# Mutating a minibinder against a Bacteroidota DUF2255 family protein

Target, the DUF2255 family protein (possibly one domain of it): MNPMKQQQFPADFIEYLRSYTLVGVKGGTARETFLNIWMVEVAGRVFARSWAKSNKSWFTAFLEEGAGQLQYGQRVLNVRGVQTHDAELNLLIDDAYKAKYTQEHNLPYVAGITQPEYHYYTMEFIFDGLPA

Starting minibinder, 94 residues: MDLEKAYEEVVNVYKNSKNHMIVVELFGEIVEDIEKDGDLNEEEKKFLKKIKKLLKKLWDIVMKNEDEDVDDEVEEIIEEIFENLKKFEKARKR

Folding the sequences together gives this model.
Amino acid sequence: MNPMKQQQFPADFIEYLRSYTLVGVKGGTARETFLNIWMVEVAGRVFARSWAKSNKSWFTAFLEEGAGQLQYGQRVLNVRGVQTHDAELNLLIDDAYKAKYTQEHNLPYVAGITQPEYHYYTMEFIFDGLPA
Amino acid sequence: MDLEKAYEEVVNVYKNSKNHMIVVELFGEIVEDIEKDGDLNEEEKKFLKKIKKLLKKLWDIVMKNEDEDVDDEVEEIIEEIFENLKKFEKARKR
């Protein structure tokens, strides 16, 4: 039994993720601006981690409202956010960060965001259609 | 690089953009171009060192900013970088 069917992200978004370091994120419906954050892909699934520094973050907004938007270039996607608790998946996400952000000035932040404590602050984004 | 023109571009982006990563990138380009010129006097080196330290701090804040609201510290650091760029320019004229 497969009780859930997820829509795939547009191919040009996945290609964008593989080519660019930053994606815009906006959690919930009340926010006015996209914040540029790190974002990674594992086998077509899309993730980001919060630094857990604020209770007014994009991460908190997705926890409270379940929905938001991603921006890449001039394009916008509707998404849902689901907090990830799968330990094996979190190790793959660690590897994705390490593979993507390889410039010397990024290495301290990669080392930071791949610490085990940040596994709890991992969001999966699920494609939820194009804006109206 | 024409520092006055580069300064004006950063000011314009700063005034009109809520995405501070572009501001950080532009400051980084200014620093890189200054270092490529090479021929710096002692005062120029002093101000460039301060600018680089401030820019590293700004990177850290901008990377970890997850709120819609701009951190007040970001604006303070940007202003301090502008001040040190002005001092750098004055030292260059000697």

The binder initially rests helices 2 and 3 against target Leu22, Trp38, Trp51 and His105. Its Asn19 hydrogen-bonds to target Asn36, and the loop after helix 3 reaches the target stretch from Ser50 to Trp58. All structures and effects here are computational predictions of the interface, not measurements.

Each variant is compared with the parent sequence, the best binder up to that point.

## 1. Binder positions 64 and 66

With p.Lys64Ser and p.Glu66Val, predicted binding is sharply reduced. In the parent, Lys64 on helix 3 leans on target Trp51, while loop residue Glu66 hydrogen-bonds to target Ser50 and the Trp51 backbone. Serine is short and valine has no polar side chain, so either could undermine the fit. No reliable pose emerges, and the parent stays.

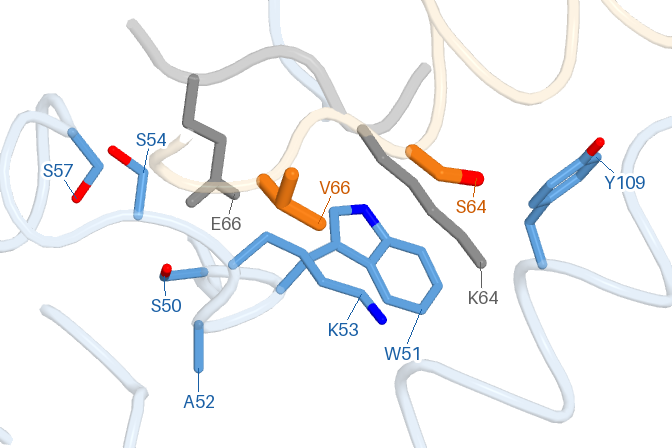
p.Glu66Val and p.Lys64Ser overlaid on the parent pose near target Ser50 and Trp51, with old side chains gray, new ones orange and target residues blue. The close-ups each come from a single predicted structure, whose polar contacts are dashed; only those that persist from model to model count as bonds in the text.

## 2. Binder positions 18 and 63

The variant carrying p.Lys18Leu and p.Met63Gln is predicted to bind much worse. Loop residue Lys18 has no lasting contact, whereas Met63 on helix 3 lies against target Trp38. A polar amide may suit that aromatic surface poorly, but the variant cannot be placed with confidence. Both mutations are dropped.

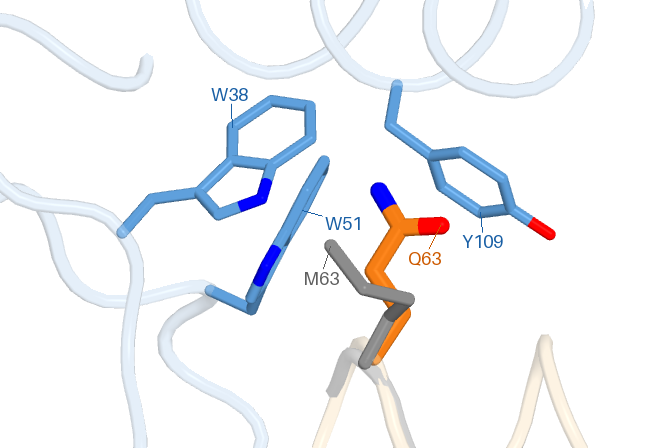
p.Met63Gln overlaid on the parent pose beside target Trp38, Trp51 and Tyr109.

## 3. Binder positions 66 and 68

Together, p.Glu66Asp and p.Glu68Asp are predicted to be about neutral. Asp66 keeps the hydrogen bonds to target Ser50 and the Trp51 backbone, adds one to the Ala52 backbone, and stops packing on Trp51. Asp68 forms a salt bridge with target Arg31 but loses the bond to the target's Glu32 backbone. Gains and losses may cancel, and the parent stands.

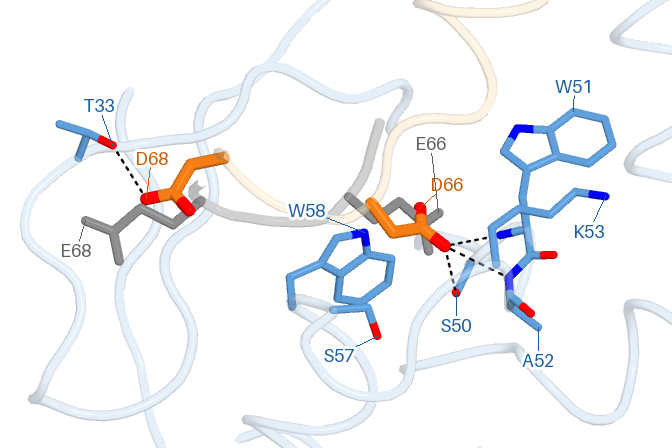
p.Glu66Asp and p.Glu68Asp with target Thr33, Ser50, Trp51 and Ala52.

## 4. Binder positions 59, 60 and 67

Predicted affinity is far lower with p.Trp59Asn, p.Asp60Asn and p.Asp67Leu. On the parent's helix 3, Trp59 contacts target His105 and Asp60 grazes Tyr109; in the loop, Asp67 hydrogen-bonds to target Ser54. The variant gives up a large nonpolar surface and both charges. Without a dependable pose the cause stays open, and nothing is kept.

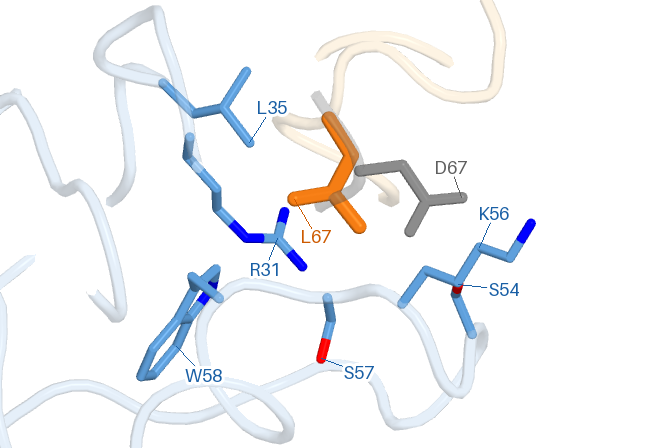
p.Asp67Leu overlaid on the parent pose near target Ser54 and Lys56.

## 5. Binder positions 29, 32 and 63

On introducing p.Glu29Asn, p.Glu32Asp and p.Met63Phe, the modelled interaction gets stronger. Neither helix 2 glutamate had a steady partner. Now Asp32 hydrogen-bonds to target His105 and the backbone of Glu104 and His105, while Asn29 brushes Gln103 and His105. Phe63 retains target Trp38 and also reaches Leu22.

The shorter acid seems well placed for the backbone, and the ring suits a hydrophobic patch, though their contributions cannot be separated. This becomes the parent sequence.

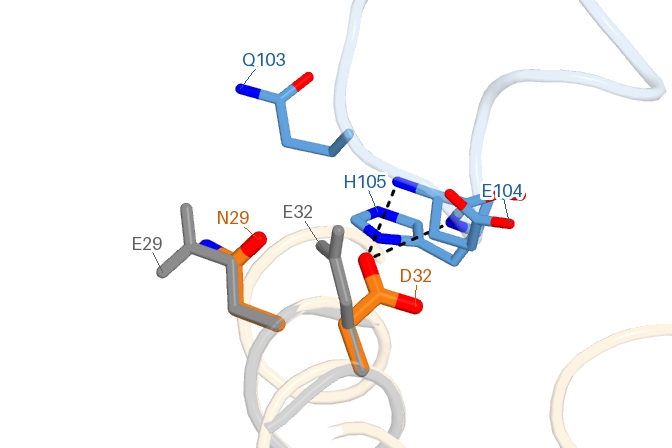
p.Glu32Asp and p.Glu29Asn beside target Gln103, Glu104 and His105, with the old binder overlaid on the new pose.

## 6. Binder positions 64 and 68

Predicted binding is essentially unchanged by p.Lys64Phe and p.Glu68Gly. Phe64 extends the lysine's contact with target Trp51 to Lys53 and Tyr109. Gly68 skims target Arg31 and Leu35, where the glutamate had no stable contact. Meanwhile binder Trp59 leaves Trp51 and Phe63 trades Leu22 for Trp51, so packing may simply be redistributed. The parent is retained.

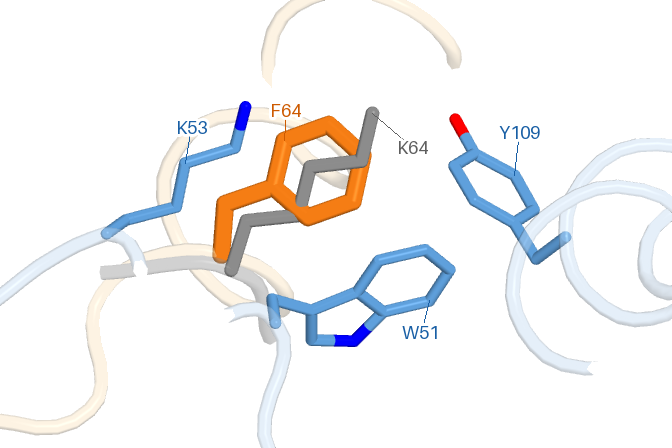
p.Lys64Phe with target Trp51, Lys53 and Tyr109.

## 7. Binder positions 56 and 59

The helix 3 pair p.Lys56Arg and p.Trp59Met is predicted to be beneficial. Lys56 hardly reached target Tyr109; Arg56 lies against Pro108 and Tyr109, with a backbone hydrogen bond to the latter. Met59 contacts target His105 and Tyr109, where tryptophan met Trp38, Trp51 and Tyr109. Binder Asp60 also gains a hydrogen bond to Tyr109. A flexible methionine and a broad guanidinium group may fit more closely around this tyrosine. Both carry forward.

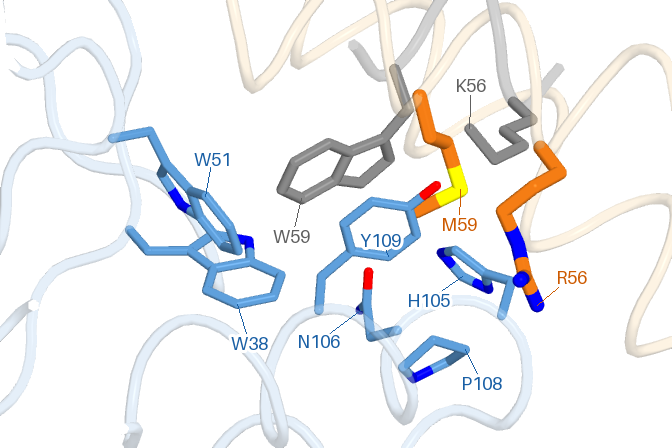
p.Trp59Met and p.Lys56Arg with target Trp38, Trp51, His105, Pro108 and Tyr109.

## 8. Binder positions 55 and 66

With p.Leu55Gln and p.Glu66Asp, predicted affinity is lower. Helix 3 position 55 only grazes target His105 either way. Asp66 loses the glutamate's hydrogen bonds to target Ser50, Trp51, Ala52 and Trp58, resting instead on Leu35 and Ser57. Aspartate was tolerated in variant 3, so its shorter reach may matter only in some settings, or Gln55 may unsettle the helix. Neither is adopted.

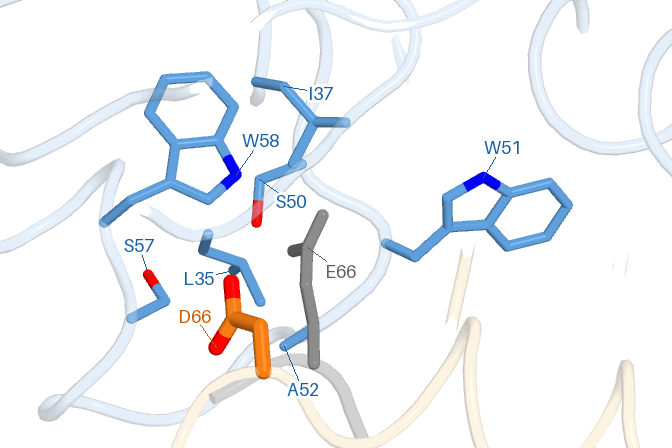
p.Glu66Asp among target Leu35, Ser50, Trp51, Ser57 and Trp58.

## 9. Binder positions 25 and 63

Combining p.Glu25Ser and p.Phe63Met makes the modelled interaction much weaker. On helix 2, Ser25 loses the glutamate's hydrogen bond to target Thr21. Met63 keeps phenylalanine's partners, target Trp38, Trp51 and Tyr109. Binder Gly28 and Asp32 lose bonds to target His105 and Glu104 respectively, and binder Glu35 approaches the like-charged Glu104. This suggests a shift of helix 2. The parent stays.

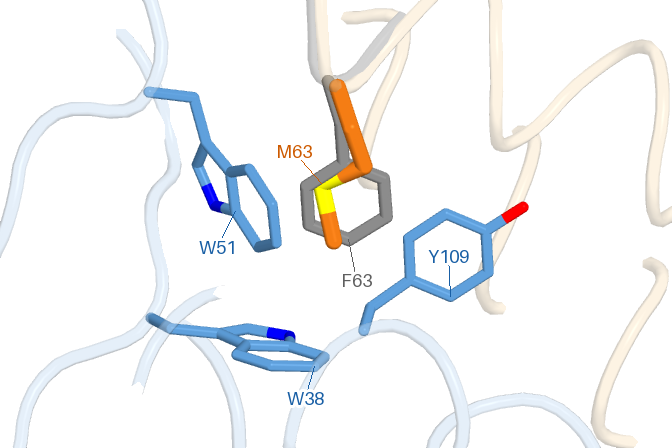
p.Phe63Met against target Trp38, Trp51 and Tyr109.

## 10. Binder positions 22, 25 and 29

The helix 2 mutations p.Ile22Met, p.Glu25Ala and p.Asn29Gly are predicted to be strongly deleterious. The binder docks differently: position 22 moves from target Asn36 to Trp51, position 25 from Thr21 to Trp38 and Tyr109, and position 29 from near His105 toward Thr21 and Leu22. Losing the Glu25 hydrogen bond and adding a flexible glycine could both loosen the helix. All are discarded.

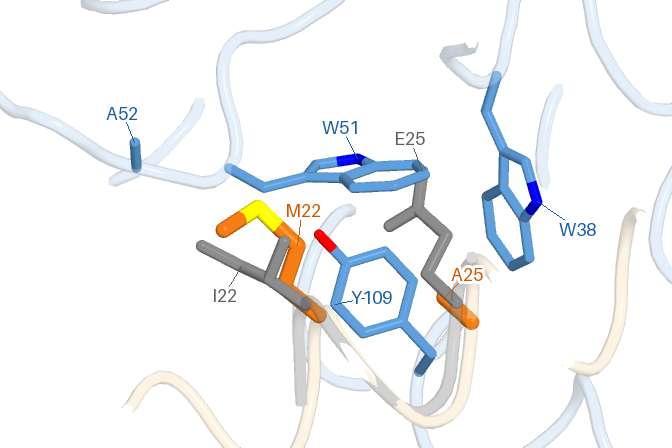
p.Glu25Ala and p.Ile22Met near target Trp38, Trp51 and Tyr109, with the old binder overlaid on the new pose.

## 11. Binder positions 67 and 68

With p.Asp67Thr and p.Glu68Gly, the binder is predicted to bind better. Thr67 rests on target Lys56, giving up aspartate's salt bridge with Arg31 and its bond to the Trp58 backbone. Gly68 brushes target Leu35, replacing a glutamate without a steady partner. Binder Glu66 regains a backbone-to-backbone hydrogen bond with target Trp58, so a more pliable loop may seat it better. This is the new parent.

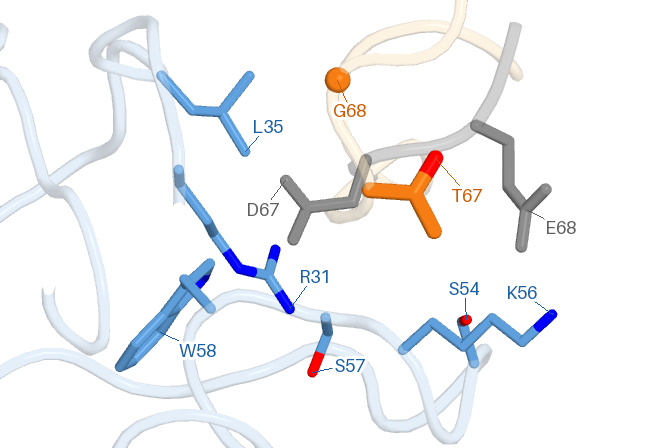
p.Asp67Thr and p.Glu68Gly with target Arg31, Leu35, Lys56 and Trp58.

## 12. Binder positions 22, 64, 71 and 94

Predicted binding is improved by p.Ile22Lys, p.Lys64Phe, p.Asp71Asn and p.Arg94Asn. Lys22 packs against target Leu22, plausibly through its hydrocarbon stem, where isoleucine made only glancing contact. Phe64 keeps lysine's partners, target Trp51 and Lys53. Loop positions 71 and 94 have no lasting contact before or after. Phe64 was also in the neutral variant 6, and no single mutation can be credited. All four are kept.

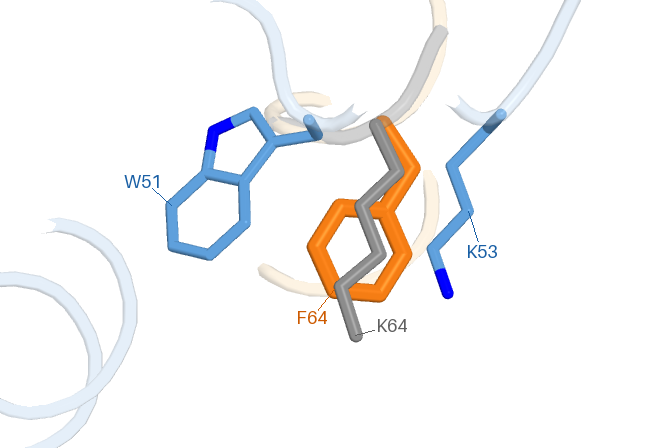
p.Lys64Phe beside target Trp51 and Lys53.

## 13. Binder positions 60, 63 and 65

The set p.Asp60Leu, p.Phe63Leu and p.Asn65Asp is predicted to bind worse. Leu60 loses aspartate's hydrogen bonding to target Tyr109, and Leu63 no longer reaches Trp38. Loop position 65 stays marginal to target Leu35. Binder Arg56 also loses its bonds to Tyr109, and Asn19 its bond to Asn36. The tyrosine appears to favor polar partners alongside hydrophobic cover. The parent is unchanged.

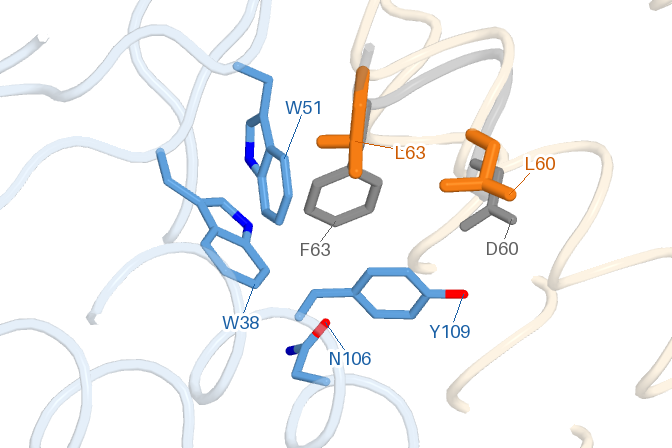
p.Phe63Leu and p.Asp60Leu with target Trp38, Trp51 and Tyr109.

## 14. Binder positions 21 and 29

Predicted affinity falls with p.Met21Tyr and p.Asn29Gly on helix 2. Tyr21 keeps methionine's contact with target Leu22 but exchanges Asn36 for Ile37 and Trp38. Gly29 still skims target His105 but no longer Gln103. These contacts do not clearly explain the loss, though glycine may destabilize the helix. Neither mutation is retained.

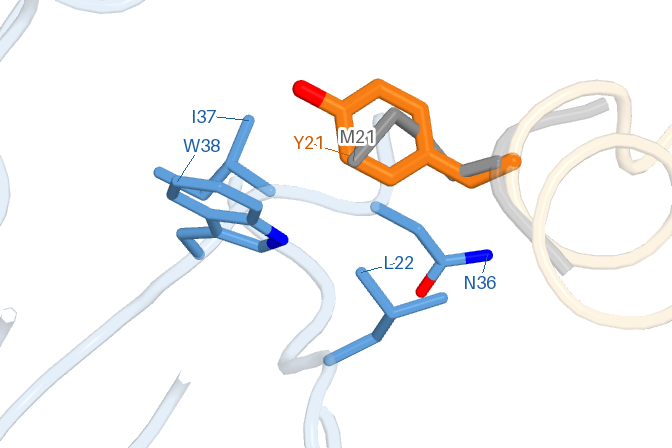
p.Met21Tyr among target Leu22, Asn36, Ile37 and Trp38.

## 15. Binder positions 56, 63 and 64

The modelled interaction gets far weaker with p.Arg56Asn, p.Phe63Val and p.Phe64Glu. Asn56 loses target Pro108 and the hydrogen bonds to Tyr109, Val63 loses Trp38, and Glu64 keeps Lys53 but loses Trp51. Smaller or more polar side chains probably leave this aromatic surface poorly covered. Binder Gly28 and Asp32 also lose hydrogen bonds on helix 2. The parent stands.

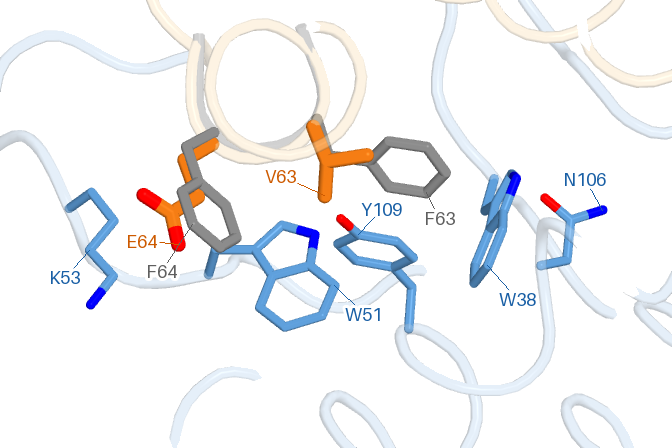
p.Phe63Val and p.Phe64Glu with target Trp38, Trp51, Lys53 and Tyr109.

## 16. Binder positions 19 and 32

The pair p.Asn19Gln and p.Asp32Thr is predicted to be deleterious. In the loop, Gln19 preserves the hydrogen bond to target Asn36 but not the packing. Thr32 loses aspartate's bonds to target Glu104 and His105, probably because a hydroxyl cannot replace the carboxylate. Binder Gly28 releases His105, and binder Glu35 again nears target Glu104. Both mutations are dropped.

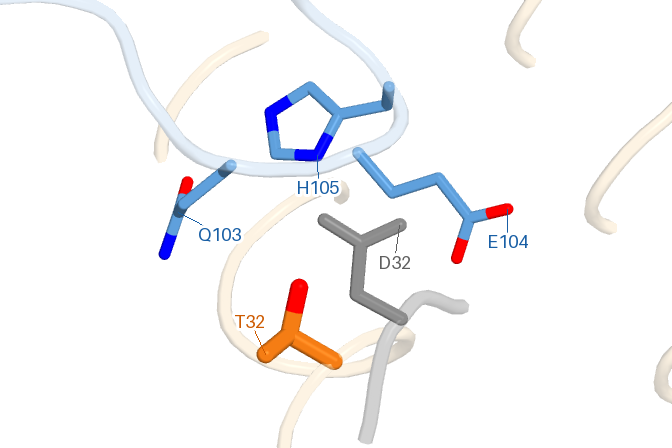
p.Asp32Thr beside target Gln103, Glu104 and His105.

## What the target wants from a binder

Variant 12 is the best design, combining its mutations with those of variants 5, 7 and 11. It has a confidently modelled interface and is predicted to bind far better than the starting binder.

Final sequence: MDLEKAYEEVVNVYKNSKNHMKVVELFGNIVDDIEKDGDLNEEEKKFLKKIKKLLRKLMDIVFFNETGDVNDEVEEIIEEIFENLKKFEKARKN

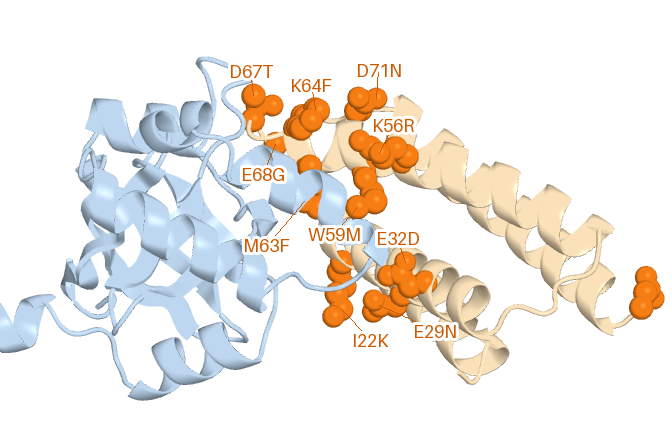
The final complex, with the target pale blue, the binder pale orange and side chains that differ from the start as orange spheres.

Since mutations were always combined, preferences at single positions are inferences. On binder helix 3, the predictions favor phenylalanine at 63 against target Trp38, Trp51 and Tyr109, and a long or aromatic side chain at 64 against Trp51. Around target Tyr109, they favor methionine at 59 for packing, with arginine at 56 and aspartate at 60 for hydrogen bonds.

On helix 2, they favor aspartate at 32 for target Glu104 and His105, supported by the backbone of binder Gly28. Glutamate at 25 serves target Thr21, while methionine at 21 and lysine at 22 cover target Leu22. In the loops, asparagine at 19 pairs with target Asn36, and an acid at 66, most consistently glutamate, holds Ser50, Trp51 and Trp58, followed by uncharged residues at 67 and 68.

The predictions argue against smaller or polar side chains at 63, glycine at 29, and replacements that remove the hydrogen bonds at 25, 32, 56, 60 or 66.